Scientist: The target is a PadR family transcriptional regulator from Coriobacteriales, or possibly one domain of it: MDAQLKRGFLDICVLAAIARKDSYGYQIIRDAPASLELSESTLYPILKRLAKQHFLSEYTREHNGRLRKYYSITDTGRLELSRFIADEASITDILSYIKEGASS

The starting design is an 80-residue minibinder: SVLEFMKRLLMEFLNRFHDDIVNMEDLTEEDVETLFGMFMDFGDDAVEKEYPGRTVSKEDVKELRKMFKAEVAMRRAAHQ

Predicted complex (target, then binder):
């Protein structure tokens, strides 16, 4: 998959993961489906970008004797997820069209 | 030792981040501390697997943090 296309898709996937529960960076990687192929180097730029866009807020909490930066989804971030979901039907229709062509 | 194991993991972690570290225009002190936190979470898990029942001491965390920050600074200086 094209790296530019995958990067935009990963942003929304990370946002969705945090919407399920507040998380810190390594927790997101550990809990994510392997198919996303998330690593620290791909995740941190996404988190920074989402926070800069005000889709995430940050707070600090102690975990296992260390302070960790947690991320929480904002109302603006939830709206962005809703926009993506609203477009999903179009994506599904396009995929169905492609599948019908391939099965001939 | 646990410390030498962690130093090896630290270099591997930074090698994976190398392009991001040297190319990120606005890498702040807060960003570096957050990345160190992510490294330590990964490292704690790795230590538990390799040395069951052992942990990274507070003294070793201080040394690793110093090494991490110095290495980030060195890579950025060499690139610029």
């Amino acid at each position: 998959m094209d790296a530019q296309l995958k990067r935009g898709f990963l942003d929304i996937c990370v946002l969705a993961a945090i919407a399920r529960k507040d998380s810190y960076g390594y927790q997101i990687i550990r809990d994510a489906p392997a198919s996303l192929e998330l690593s620290e180097s791909t995740l941190y730029p996404i988190l920074k970008r989402l926070a800069k866009q005000h889709f995430l807020s940050e707070y600090t909490r102690e975990h296992n004797g260390r302070l960790r930066k947690y991320y929480s989804i904002t109302d603006t971030g939830r709206l962005e997820l809703s926009r993506f979901i609203a477009d999903e039907a179009s994506i599904t229709d396009i995929l169905s069209y492609i599948k019908e062509g391939a099965s001939s | 030792s646990v410390l030498e194991f962690m130093k090896r993991l630290l270099m591997e972690f930074l090698n994976r981040f190398h392009d991001d570290i040297v190319n990120m225009e606005d890498l702040t002190e807060e960003d570096v501390e957050t990345l160190f936190g992510m490294f330590m979470d990964f490292g704690d898990d790795a230590v538990e697997k390799e040395y069951p029942g052992r942990t990274v001491s507070k003294e070793d965390v201080k040394e690793l943090r110093k090494m991490f920050k110095a290495e980030v600074a060195m890579r950025r200086a060499a690139h610029q």

How does it sit?

Colleague: Mostly on its second helix. There, binder residues D31, T34, L35 and M38 gather around the target's Y44, while D41, F42 and D45 meet the target's Y26. The first helix lies against the target's E40, S41 and Y44. All structures and outcomes here are computed predictions, with no experiment behind them.

Scientist: The first step is D to N at position 31. The aspartate forms a salt bridge with target K48, and both rests against and hydrogen-bonds to target Y44.

Colleague: That is predicted to bind far worse than the start, which remains the reference, our best design so far. No reliable bound arrangement emerges. Asparagine has nearly the same shape and can still hydrogen-bond, so the missing negative charge is the likely cause.

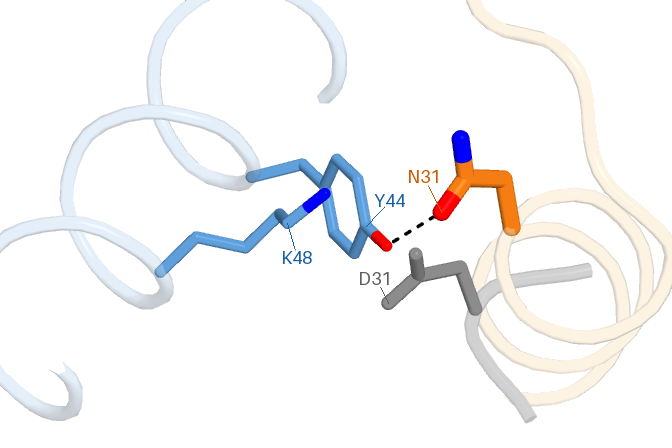
D to N at position 31 beside target Y44 and K48, with the old side chain gray, the new one orange and target residues blue. Here and below, any dashes link polar atoms that lie close in one sampled model; the text goes by what most predictions agree on, which may be fewer bonds.

Scientist: What about D to N at position 41? This aspartate lies against target Y24, Y26 and R68, pairing with the arginine's charge.

Colleague: A predicted loss, and the binder cannot be placed with confidence. A neutral amide is presumably a poorer partner for R68 than a carboxylate.

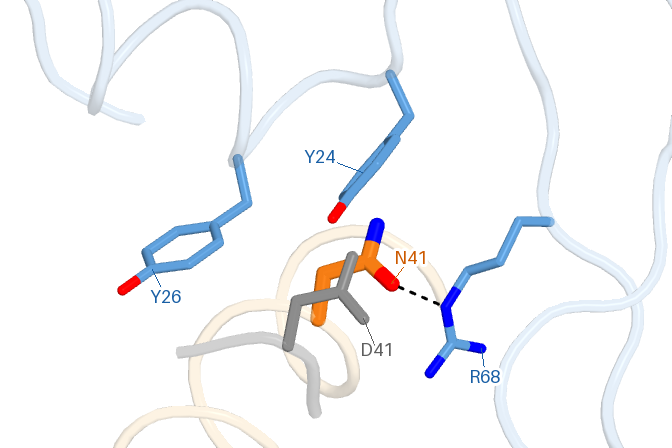
D to N at position 41, with target Y24, Y26 and R68.

Scientist: Next is E to Y at position 30. The glutamate bridges to target K69 but sits near the like charge of target E58.

Colleague: Predicted binding is about the same, so the reference stays. Tyrosine touches and hydrogen-bonds to both residues. Removing a repulsion may roughly offset giving up a salt bridge.

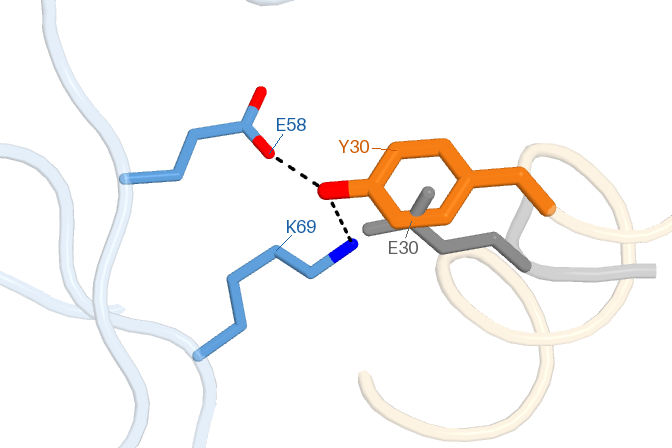
E to Y at position 30, with target E58 and K69.

Scientist: And F to H at position 42, where the phenylalanine leans on target Y26?

Colleague: The substitution is predicted to be harmless, but brings no gain and is not kept. Histidine also meets Y26, suggesting that a smaller, more polar ring can do the same job.

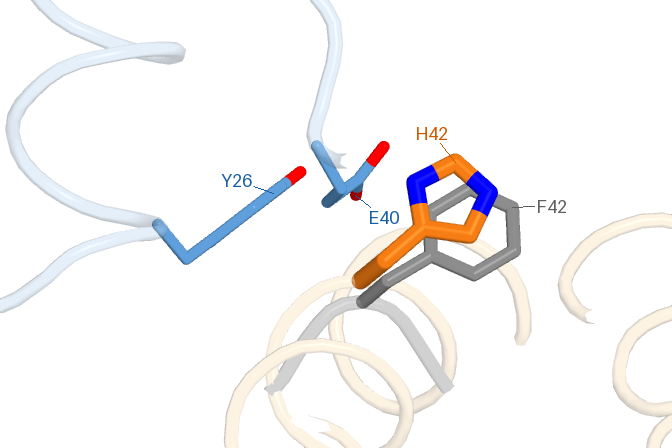
F to H at position 42, with target Y26 and E40.

Scientist: Does that contact with Y26 need a ring? Take F to L at position 42.

Colleague: Again, no real change in affinity is expected. Leucine keeps the contact, so aromatic stacking seems unnecessary here.

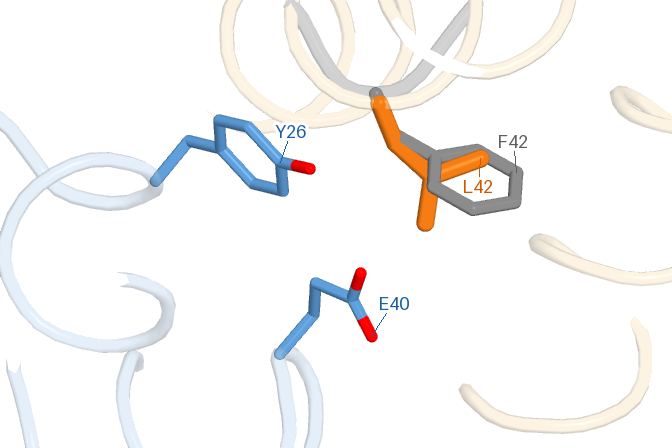
F to L at position 42, with target Y26 and E40.

Scientist: The binder's D45 also touches target Y26. What comes of D to F at position 45?

Colleague: It is predicted to bind about as well as the reference. Phenylalanine rests against Y26 too, but its larger hydrophobic surface apparently adds little.

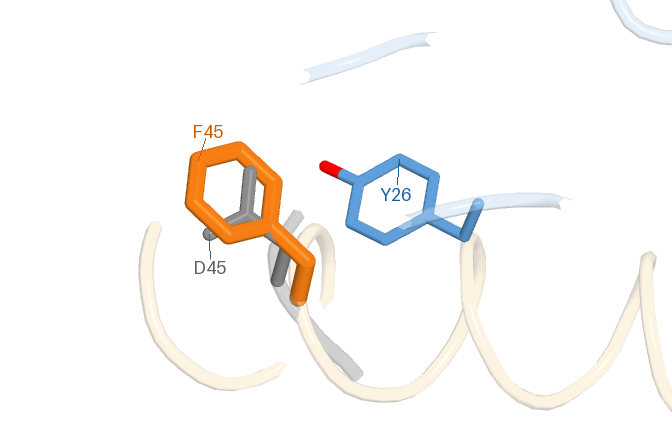
D to F at position 45, with target Y26.

Scientist: On the first helix, R to H at position 16 replaces an arginine that forms a salt bridge with target E40.

Colleague: The predicted effect is neutral. The bridge is gone, and histidine only grazes target S39 and S41, so this charge pair looks dispensable.

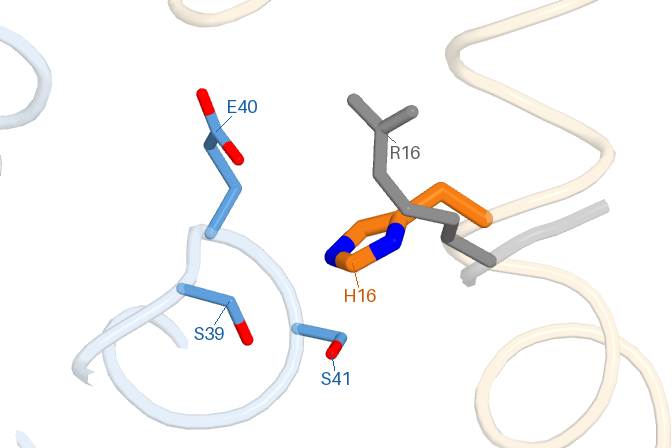
R to H at position 16, with target S39, E40 and S41.

Scientist: How about D to L at position 41, replacing the aspartate that sits by target Y24 and Y26 and bridges to R68?

Colleague: That is expected to reduce affinity sharply, and it leaves the binding geometry uncertain. Leucine offers neither charge nor side-chain hydrogen bonds, which may be why it costs more than asparagine.

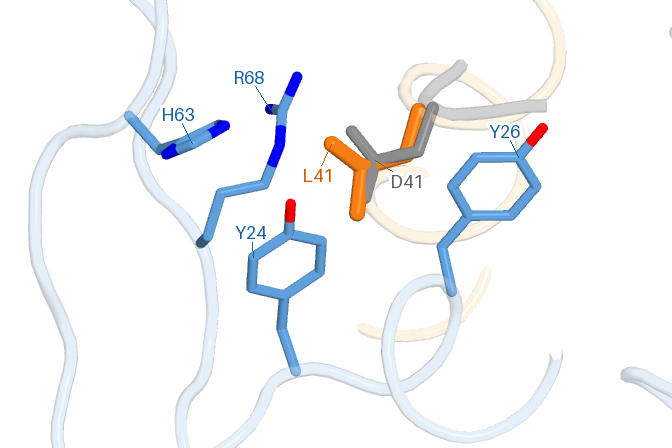
D to L at position 41, with target Y24, Y26, H63 and R68.

Scientist: Then D to A at position 45, shortening the aspartate that touches target Y26.

Colleague: Predicted binding holds level, and the start is still the reference. Even alanine reaches Y26. With acidic, aromatic and tiny side chains faring alike, this position seems undemanding.

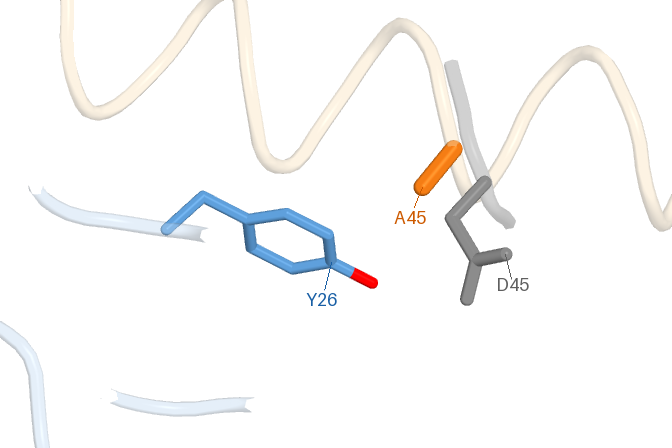
D to A at position 45, with target Y26.

Scientist: What of R to Y at position 16, again replacing the arginine paired with target E40?

Colleague: A large predicted loss, with no dependable placement of the binder. The lost salt bridge is unlikely to explain it alone, because histidine loses it too. The bulkier ring may fit poorly, but the contacts do not settle the matter.

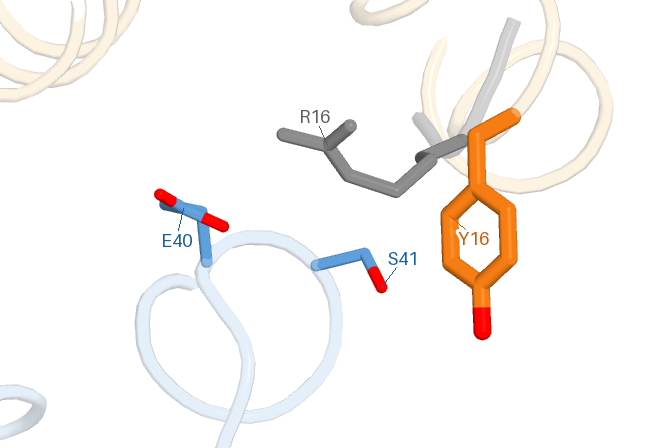
R to Y at position 16, with the variant laid onto the earlier design's pose near target E40 and S41.

Scientist: Now F to R at position 42, exchanging the ring against target Y26 for a positive side chain.

Colleague: This is predicted to bind far better and becomes the reference. Arginine still lies against Y26 and adds a salt bridge to target E40. Histidine and leucine offer only the Y26 contact, so the new charge pair probably accounts for the gain. Elsewhere, binder D20 now touches target S41, and binder V61 touches target R66. Binder F17 loses contact with target Y44, and binder E30 loses its bridge to target K69.

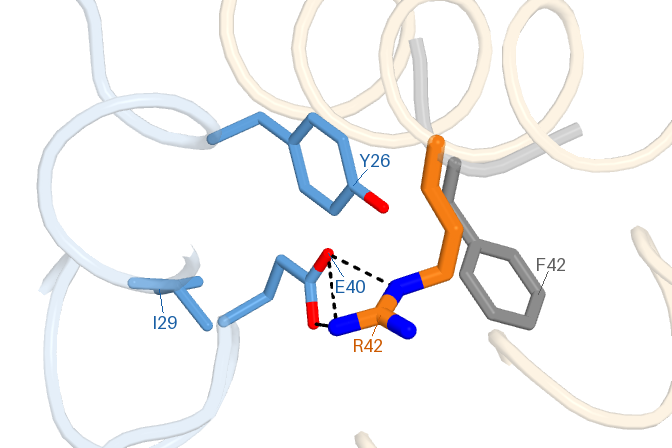
F to R at position 42, with target Y26, I29 and E40.

Scientist: With R42 in place, consider D to I at position 31. The aspartate sits against target Y44 and K48, with its hydrogen bond and salt bridge.

Colleague: That is predicted to be very harmful. Isoleucine still touches Y44 but makes neither polar interaction, so packing alone appears insufficient here.

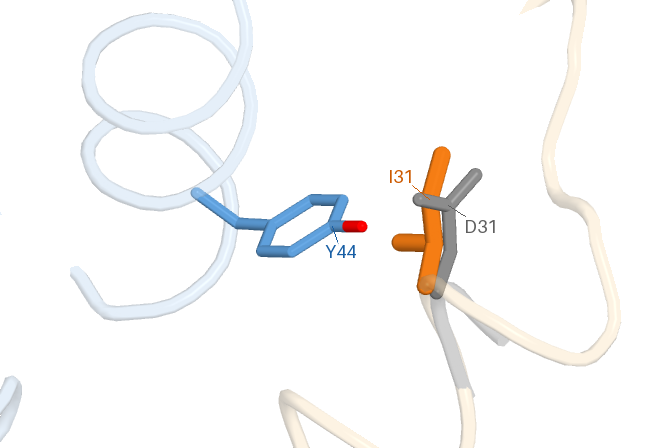
D to I at position 31, with the old binder laid onto the new pose beside target Y44.

Scientist: And L to Q at position 27? That loop leucine has no consistent contact with the target.

Colleague: Expected affinity hardly moves, so leucine stays. Glutamine finds no lasting partner either, which probably explains the indifference. The bridge from binder E30 to target K69 returns without evident benefit.

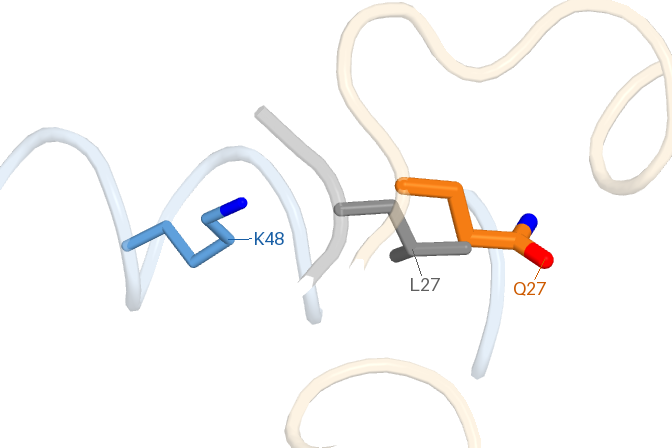
L to Q at position 27, with target K48.

Scientist: The next step is D to L at position 20, where the aspartate touches target S41.

Colleague: A predicted gain, and the reference now carries L20 with R42. Leucine rests on target P45, whose nonpolar ring plausibly suits it better than a carboxylate. Binder M24 also comes against target K48, and the bridge from binder E30 to target K69 forms again, so some of the benefit may be indirect.

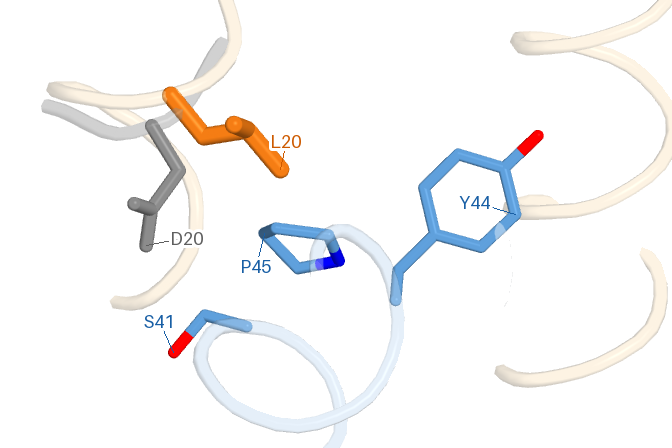
D to L at position 20, with target S41, Y44 and P45.

Scientist: What happens with D to P at position 41? In this reference, the aspartate touches target Y24 and Y26 and bridges to R68.

Colleague: The variant is predicted to bind far worse, and no convincing complex results. Proline removes the charge facing R68 and, lacking a backbone amide hydrogen, may also disturb the second helix.

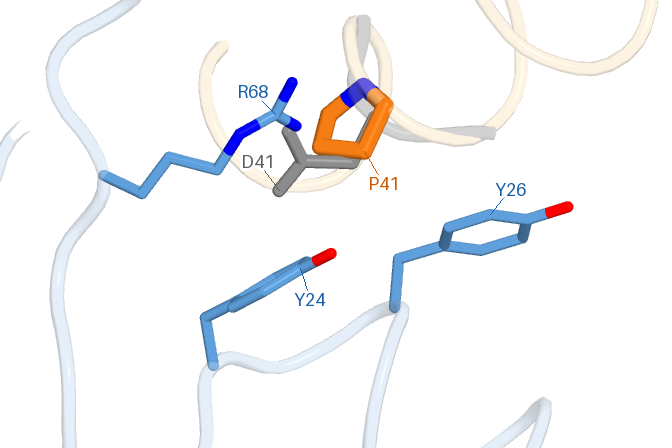
D to P at position 41, with target Y24, Y26 and R68.

Scientist: Consider F to H at position 17, where the phenylalanine lies against target E40 and S41.

Colleague: That is expected to enhance affinity, so H17 joins L20 and R42 in the reference. Histidine keeps both contacts and hydrogen-bonds to each residue, while binder L20 now reaches S41 as well. A carboxylate and a hydroxyl probably favor a ring that can bond with them over one that merely covers them.

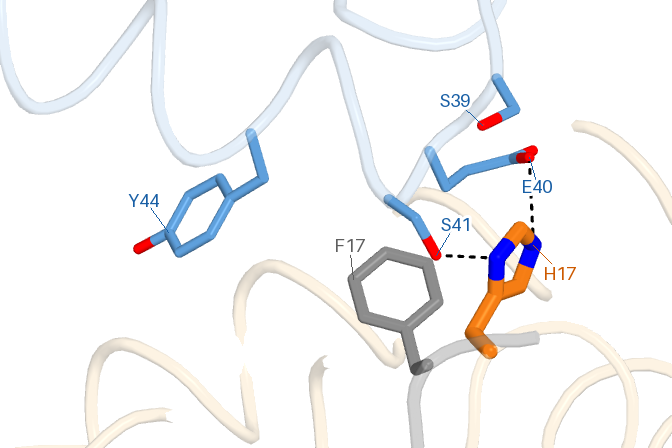
F to H at position 17, with target S39, E40, S41 and Y44.

Scientist: How does D to Y at position 41 fare? The aspartate here contacts target Y24, Y26 and R68, with its salt bridge intact.

Colleague: The predicted loss is large. Tyrosine touches the same residues and even hydrogen-bonds to the backbone of target K69, but the salt bridge is gone. Those contacts apparently cannot stand in for the charge.

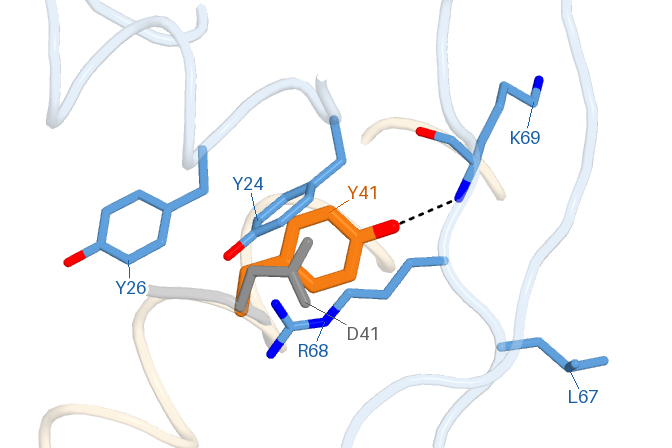
D to Y at position 41, with target Y24, Y26, L67, R68 and K69.

Scientist: And D to Y at position 31, replacing the aspartate that hydrogen-bonds to target Y44 and pairs with target K48?

Colleague: Affinity is expected to fall steeply, so the reference stands. The binder has no well-defined position on the target. As with asparagine and isoleucine, lost charge is the likely cause, perhaps compounded by bulk.

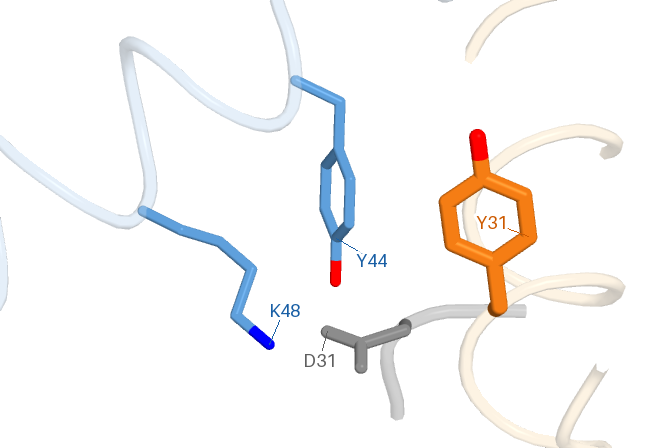
D to Y at position 31, with target Y44 and K48.

Scientist: Which design ranks highest overall?

Colleague: The one combining F to H at position 17, D to L at position 20 and F to R at position 42. It is predicted to bind far better than the start, with a confidently modelled interface. Its sequence is: SVLEFMKRLLMEFLNRHHDLIVNMEDLTEEDVETLFGMFMDRGDDAVEKEYPGRTVSKEDVKELRKMFKAEVAMRRAAHQ

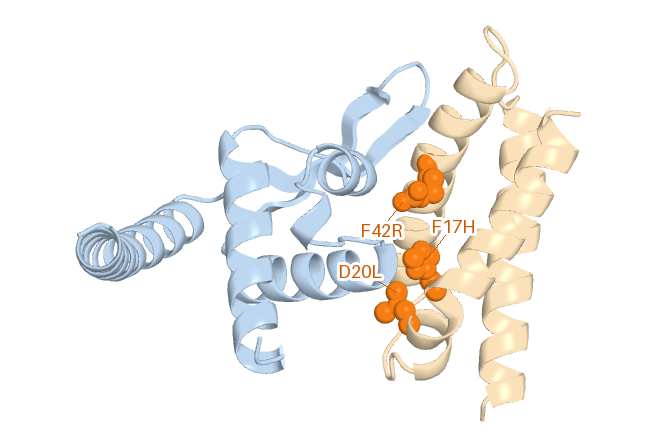
The whole final complex, with the target pale blue, the binder pale orange and the side chains that differ from the start as orange spheres.

Scientist: So what does this target want from a binder?

Colleague: The predictions favor aspartates at binder positions 31 and 41, each facing a positive charge beside tyrosine: target K48 and Y44 for the first, and target R68, Y24 and Y26 for the second. They also favor arginine at 42 to reach target E40 while touching Y26, a hydrogen-bonding histidine at 17 for target E40 and S41, and a hydrophobic leucine at 20 against target P45. Binder T34, L35 and M38 surround target Y44, though no substitution probes their importance.

Positions 27, 30 and 45 tolerate the alternatives tried, and position 16 accepts histidine. The predictions argue against tyrosine at 16 and, most consistently, against uncharged replacements at 31 or 41, even ones that preserve shape or add contacts.